The binder covered a patch of Dromaiocalcin-1, an eggshell protein of the emu (Dromaius novaehollandiae), made up of one face of a helix, a neighbouring strand and nearby loops. Small alanines lay there beside larger aromatic and aliphatic side chains, forming a hydrophobic surface bordered by mostly positive charges.

The target sequence was: LRPALQGVRASPCPKGWLDFRGNCYGYFRHELPWRKAQAWCRALRDGCHLASIHSAEEHRAIARFVSQCQRGEEEENVWIGLRQLVKLWAWSDGSKMRYSAWDDDEFTKGNYCAALEDSSGFLSWEDDSCGERNAFICKYAA

The starting design was a helical minibinder of 65 residues: MTREEKYAMLKAEFMEAAKEKGVATEAEASKLFDEVFDVFFADPNDPNNEKDLVAFQDFYLVLKQ

This is the structural model for those sequences.
């Protein structure tokens, strides 16, 4: 994450965070239920939430970043900011949902939050009970 | 530690960190802390409270950076 980048100014993002197209992303290995992870992100700074994902490019950057942060020993899903409210999925940061990467299209009762699936290299989303304890990724606009 | 002891200790640290960073007014920081603390420690008998305390304290280390 720290190779020399030609022509790049010092990142406005905290040390060890991913800087991608004007956003900062932080990975946190503390296993928390979705709601606690979201509150954790909100408390870091104004405008910070569990990460929304809006393109395949953003998704791949996040997946690569998370894989590097886990370093192969932690085989656990990673919460993102997508939560099912009254049977509708919505990003916790309020952004519109236009991109999705679900690993299957079957949703069962009790699965209300989305996580990056570790078995897919974080390239697919899985719905999990929001009470499940996962690592998580926070996002804010730089 | 009791819930009240956790509250007092964590709030003092949070308010000091928020003041140093200039992130929010004292009232805004206090309200944010209370909301997050209630989310984390609503159930004093939750067997995960000690693990979650470690996570909450690690947050302060991130905030200080």
């Amino acid at each position: 994450l720290r190779p020399a980048l030609q022509g790049v100014r010092a990142s406005p993002c905290p040390k060890g965070w991913l800087d991608f197209r004007g956003n900062c992303y932080g990975y946190f290995r503390h296993e928390l239920p979705w709601r606690k992870a979201q509150a954790w992100c909100r408390a870091l700074r104004d405008g910070c939430h569990l990460a929304s994902i809006h393109s395949a490019e953003e998704h791949r950057a996040i997946a690569r970043f998370v894989s590097q942060c886990q370093r192969g020993e932690e085989e656990e899903n990673v919460w993102i900011g997508l939560r099912q409210l009254v049977k509708l999925w919505a990003w916790s940061d309020g952004s519109k949902m236009r991109y999705s990467a679900w690993d299957d299209d079957e949703f069962t009762k009790g699965n209300y939050c989305a996580a990056l699936e570790d078995s897919s290299g974080f390239l697919s989303w899985e719905d999990d009970s929001c009470g499940e304890r996962n690592a998580f990724i926070c996002k804010y606009a730089a | 530690m009791t819930r009240e002891e956790k509250y007092a200790m964590l709030k003092a640290e949070f308010m000091e960190a928020a003041k140093e960073k200039g992130v929010a007014t004292e009232a805004e920081a206090s309200k944010l802390f209370d909301e997050v603390f209630d989310v984390f420690f609503a159930d004093p008998n939750d067997p995960n409270n000690e693990k979650d305390l470690v996570a909450f304290q690690d947050f302060y280390l991130v905030l200080k950076q």

Every structure and binding outcome described here came from computation, with nothing measured by experiment.

The binder met the target with its second and third helices. From the second, Val36, Val39 and Phe40 lay along the target helix around Lys36 and Ala39. From the third, Phe59 rested against target Trp40, Ala43 and Leu44, while Asp52 formed salt bridges with target Lys36 and Arg133. Each variant was made by substituting binder residues in the running best, initially the starting design.

The first variant changed lysine 51 to arginine and leucine 63 to phenylalanine, and predicted affinity increased. In the binder's third helix, Lys51 had sat near the like charge of target Arg133. Arginine kept that neighbour but also packed against it and formed a salt bridge with target Glu31. Farther along, binder Leu63 had only grazed target Leu44, whereas the broader phenylalanine settled against it. Either the charge pairing or the added hydrophobic contact could have supplied the gain, and both substitutions were carried forward.

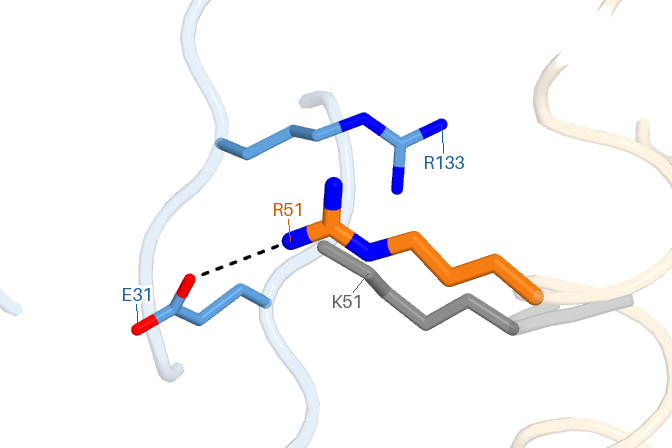
Binder lysine 51 to arginine beside target Glu31 and Arg133, with the old side chain in gray, the new one in orange and target residues in blue. The close-ups each come from a single predicted structure, whose polar contacts are dashed; a bond that most other predictions lack is treated as absent in the text.

Alanine 24 to glycine, valine 36 to glutamine and glutamine 57 to leucine together decreased predicted affinity sharply. The binder could no longer be placed reliably on the target. Of the original residues, only Val36 had made a steady contact, with target Ala39, so a polar amide may have been ill suited to that nonpolar spot. Glycine could also have loosened the binder loop it occupied. The variant was discarded.

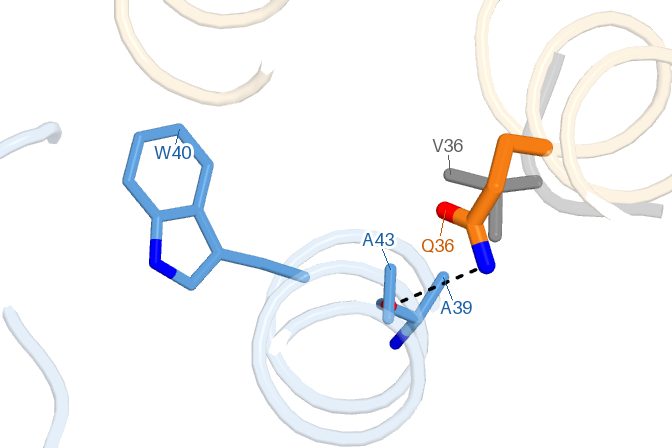
Binder valine 36 to glutamine, with target Ala39, Trp40 and Ala43.

With valine 54 changed to threonine and valine 62 to proline, predicted affinity decreased. Binder position 54 had no lasting contact in either form, but Val62 had packed against target Phe28 and Leu44, and proline did not. Binder Asp58 also lost its hold on target His30, and binder Val39 left target Arg35, although new packing appeared elsewhere. Proline cannot donate a backbone hydrogen bond and may have disturbed the end of the third helix in this setting. The running best stood.

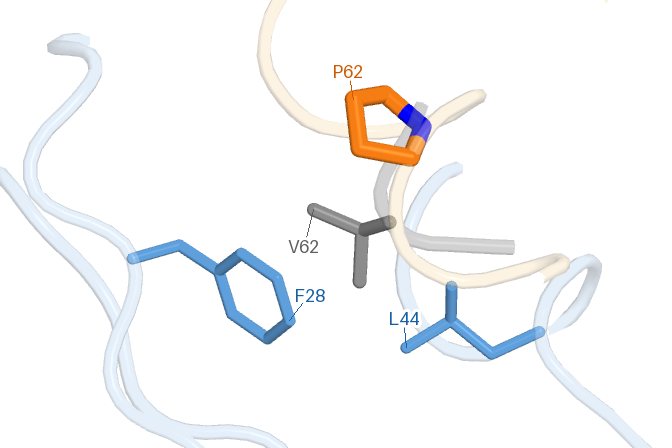
Binder valine 62 to proline, with target Phe28 and Leu44.

The next variant combined glutamate 13 to arginine, glutamate 20 to arginine and lysine 21 to alanine, with a decrease in predicted affinity. These first-helix positions made no steady target contact before or after. Nevertheless, binder Asp58 lost its hydrogen bond to target His30, and binder Val62 and Phe63 came away from target Phe28 and Leu44, respectively. The added positive charge may have been unfavorable near a positively bordered site, but the contacts offered no direct cause. The set was not retained.

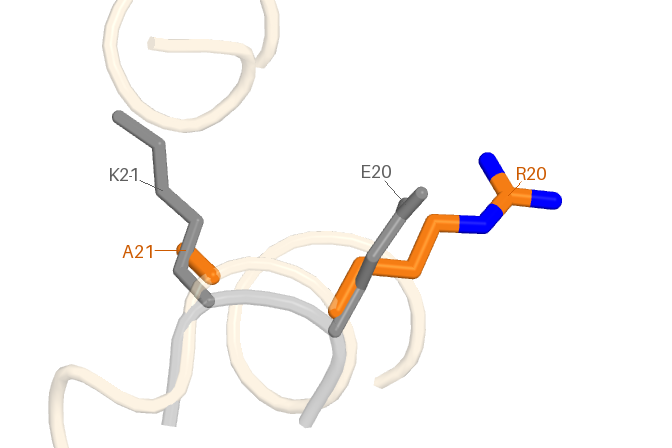
Binder lysine 21 to alanine and glutamate 20 to arginine, with the old binder overlaid on the new pose and no target residue near enough to draw.

Predicted affinity was essentially unchanged by phenylalanine 14 to tyrosine and valine 36 to isoleucine. Binder Tyr14 reached target Ala43, which phenylalanine had not, and binder Ile36 extended its position's contact from target Ala39 to Arg42 and Ala43. Meanwhile, binder Leu32 shifted from target Ala43 to Arg42. The packing may have been redistributed more than improved, and neither substitution was kept.

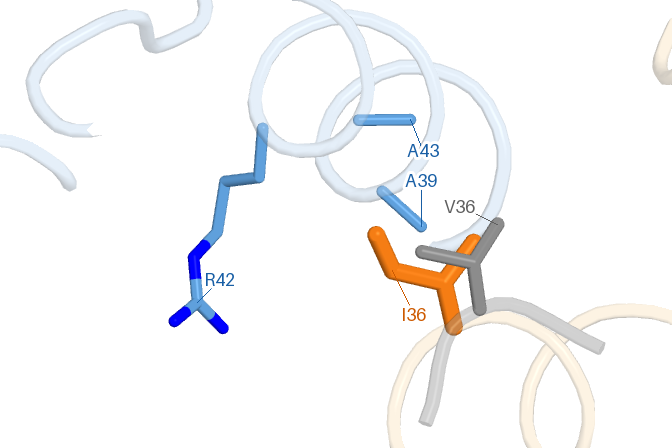
Binder valine 36 to isoleucine, with target Ala39, Arg42 and Ala43.

Changing valine 39, asparagine 48 and phenylalanine 59 each to tryptophan caused a large decrease in predicted affinity. All had been interface residues: binder Val39 lay against target Arg35, Lys36 and Ala39, binder Asn48 against target Arg133, and binder Phe59 on the hydrophobic patch. No dependable bound arrangement emerged afterward. The bulky indole rings probably exceeded the room available at one or more of these sites, and the variant was set aside.

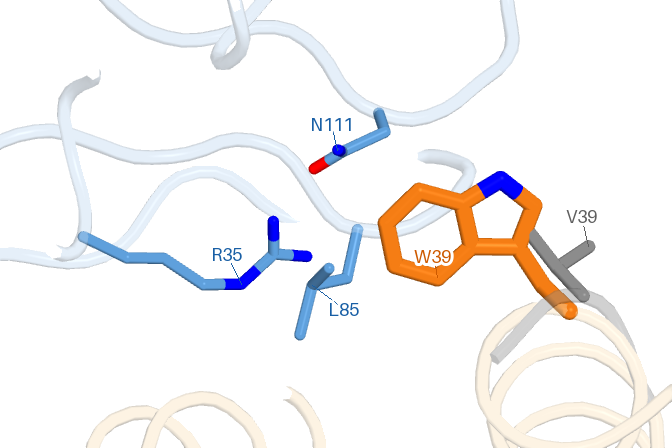
Binder valine 39 to tryptophan, with the old binder overlaid on the new pose and target Arg35, Leu85 and Asn111 drawn.

Methionine 15 to leucine and phenylalanine 59 to tyrosine left predicted affinity about level. Binder position 15 stayed out of contact. Tyr59 preserved the ring's packing against target Trp40, Ala43 and Leu44 and added a hydrogen bond to the backbone of that alanine, which binder Leu32 ceased to touch. A hydroxyl must give up bonds to water on entering an interface, which may explain why the new bond brought no net benefit. The running best remained in place.

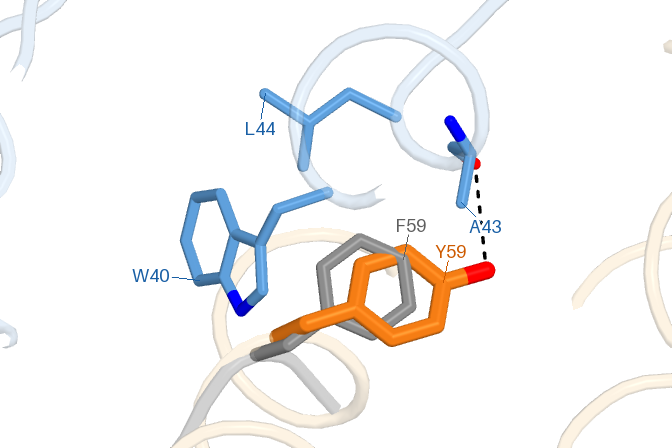
Binder phenylalanine 59 to tyrosine, with target Trp40, Ala43 and Leu44.

When phenylalanine 40 was changed to tryptophan, aspartate 52 to lysine and phenylalanine 59 to valine, predicted affinity decreased steeply. The binder's placement became uncertain, leaving only the old contacts as a guide. Lysine put a positive charge where aspartate had paired with target Lys36 and Arg133, valine removed the ring that covered target Trp40, and tryptophan added bulk beside target Leu32. Any of these could have been damaging, and all were dropped.

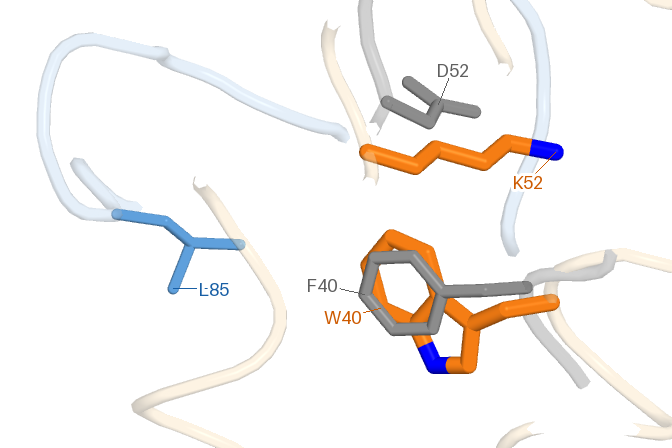
Binder phenylalanine 40 to tryptophan and aspartate 52 to lysine, with the old binder overlaid on the new pose and target Leu85 drawn.

Glutamate 13 to arginine, lysine 21 to alanine and valine 36 to methionine produced an increase in predicted affinity. Binder Val36 had touched target Ala39, while the longer, flexible methionine spread across target Ala39, Trp40 and Ala43. Binder positions 13 and 21 again made no steady contact. Methionine's wider reach was the visible change, but its contribution could not be separated from indirect effects of the other substitutions. This variant became the running best.

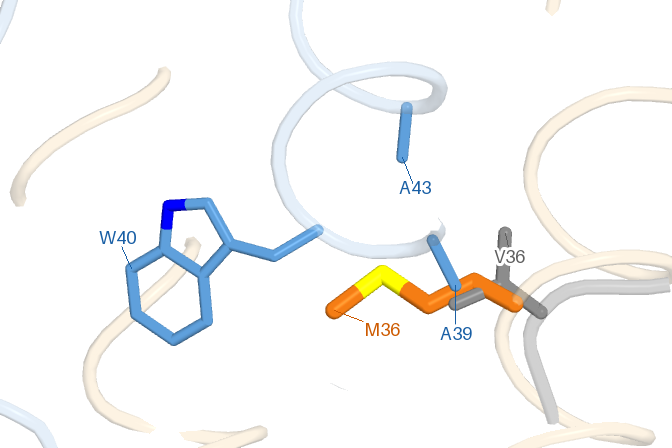
Binder valine 36 to methionine, with target Ala39, Trp40 and Ala43.

Aspartate 38 to alanine was then combined with valine 54 to threonine and valine 62 to proline, and predicted affinity increased. None of the new residues held a target contact, and proline again gave up target Phe28. Elsewhere, binder Asp52 gained packing against target Lys36 and binder Phe63 against target Pro14, while binder Arg51 lost its salt bridge to target Glu31 and binder Asp58 its hydrogen bond to target His30. This mixed exchange did not clearly explain the gain. Since the threonine and proline had earlier been unfavorable as a pair, the difference presumably lay in Ala38 or the altered background. All three were carried forward.

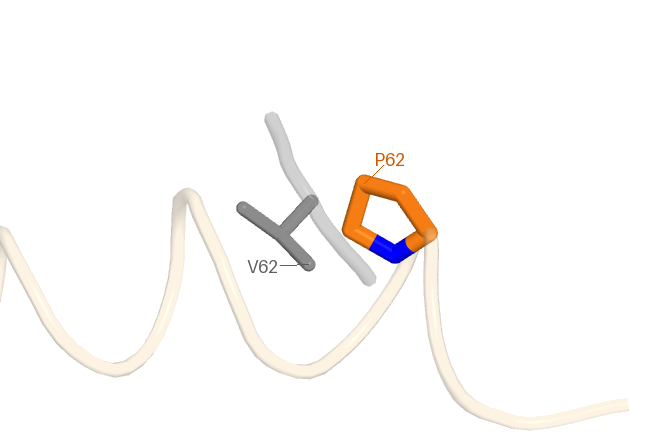
Binder valine 62 to proline, with the old binder overlaid on the new pose and no target residue within drawing range.

A variant carrying valine 39 to tyrosine and aspartate 52 to tyrosine showed greatly decreased predicted affinity. Binder Asp52 had hydrogen-bonded to target His30, packed against target Leu32 and Lys36, and paired with the charges of target Lys36 and Arg133. A neutral ring could not reproduce those salt bridges, and another at binder position 39 may have crowded the target helix. No convincing complex was modelled, and the running best was kept.

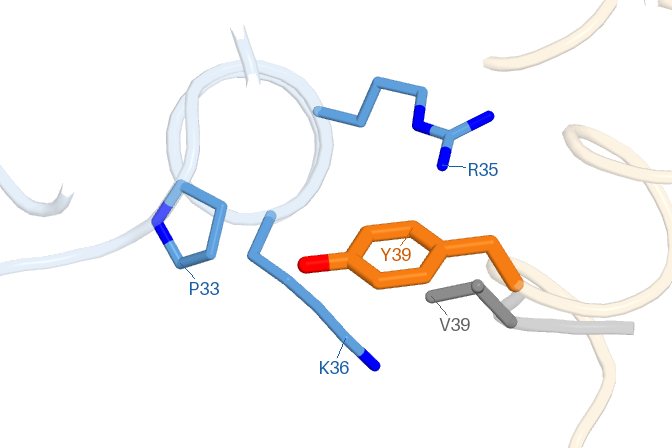
Binder valine 39 to tyrosine, with the old binder overlaid on the new pose and target Pro33, Arg35 and Lys36 drawn.

After phenylalanine 40 was changed to glutamate and aspartate 52 to glutamine, predicted affinity decreased by a wide margin. Again there was no trustworthy pose. Binder Phe40 had packed against target Lys36, whose side chain is hydrocarbon for much of its length. An acid near that lysine apparently could not compensate for losing both the ring and the charge at binder position 52. Neither substitution was adopted.

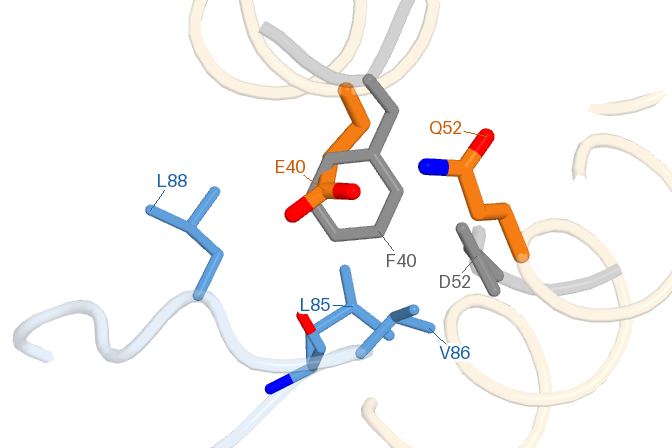
Binder aspartate 52 to glutamine and phenylalanine 40 to glutamate, with the old binder overlaid on the new pose and target Leu85, Val86 and Leu88 drawn.

Alanine 38 to glutamate and glutamine 57 to leucine increased predicted affinity. Neither position engaged the target before or after, and binder Val39 lost its packing against target Lys36, so the contacts did not account for the result. Glutamate may have improved long-range attraction to the positive border, or leucine may have steadied the third helix. Both entered the running best.

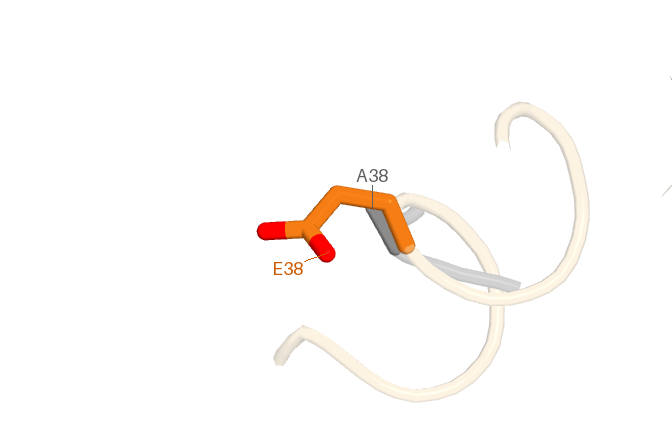
Binder alanine 38 to glutamate, with no target residue close enough to appear.

With aspartate 52 changed to glutamate, phenylalanine 59 to tyrosine and lysine 64 to alanine, predicted affinity hardly moved. Binder Glu52 kept the salt bridges to target Lys36 and Arg133 but lost the hydrogen bond to target His30. Binder Tyr59 retained its packing and hydrogen-bonded to target Trp17, while Ala64 gave up lysine's bond to the backbone of target Leu44. These and other gains and losses appeared to cancel, suggesting that charge mattered more than exact length at binder position 52. The variant was not taken forward.

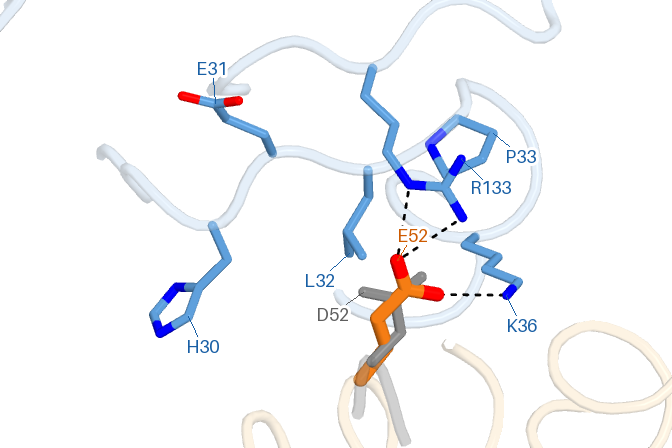
Binder aspartate 52 to glutamate, with target residues including His30, Leu32, Lys36 and Arg133.

Methionine 36 to valine and arginine 51 to lysine, both returns to starting residues, left predicted affinity much the same. Binder Met36 had packed against target Ala39 and Ala43; valine only brushed Ala43, but binder Leu32 came into contact with it. Binder Lys51, like the arginine, lay near target Arg133 without a salt bridge. Thus methionine and arginine seemed dispensable in this background, although each had arrived in an improved variant. The running best was left as it was.

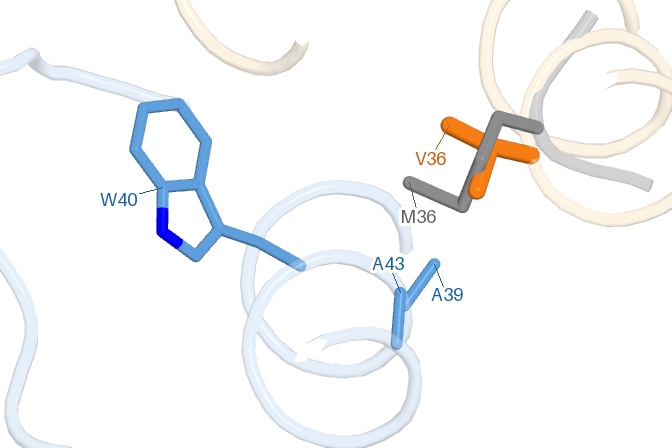
Binder methionine 36 to valine, with target Ala39, Trp40 and Ala43.

The best design overall was the variant that introduced Glu38 and Leu57, and its predicted affinity was far above that of the start. It also carried Arg13, Ala21, Met36, Arg51, Thr54, Pro62 and Phe63, and its interface was modelled with confidence.

Its sequence was: MTREEKYAMLKARFMEAAKEAGVATEAEASKLFDEMFEVFFADPNDPNNERDLTAFLDFYLPFKQ

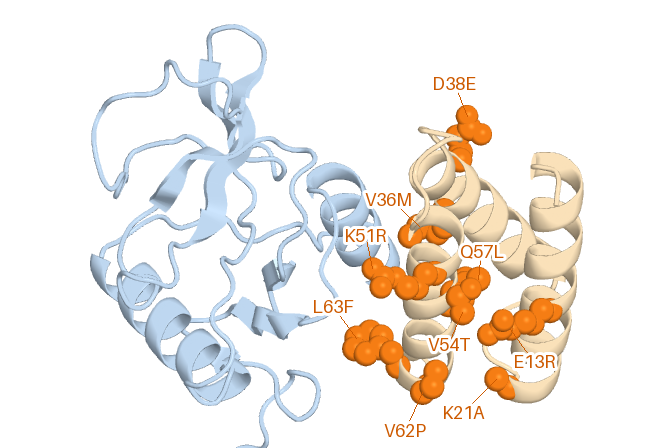
The whole final complex, with the target in pale blue, the binder in pale orange and side chains that differ from the start as orange spheres.

Against this target, the predictions favored aromatic cover for the hydrophobic patch. In the best design, binder Phe56 lay on target Trp40 and Ala43, binder Phe59 on target Phe28, Trp40 and Leu44, and binder Phe63 on target Pro14, Trp17 and Leu44. Tyrosine was tolerated at position 59. Along the binder's second helix, the favored pattern was a nonpolar residue at 36 (valine, isoleucine or methionine), a compact valine at 39 and phenylalanine at 40. The positive border was best met by an acid at binder position 52, bridging target Lys36 and Arg133, with binder Asp46 and Asn49 also engaging that lysine.

The predictions disfavored variants with a polar amide at binder position 36, a large ring at 39, tryptophan or glutamate at 40, no negative charge at 52, or valine or tryptophan at 59, although each was tested only alongside other substitutions. Changes outside the contact surface gave results that varied with the accompanying sequence. What the predictions consistently favored was a well-fitted hydrophobic face with an acidic side chain at its edge.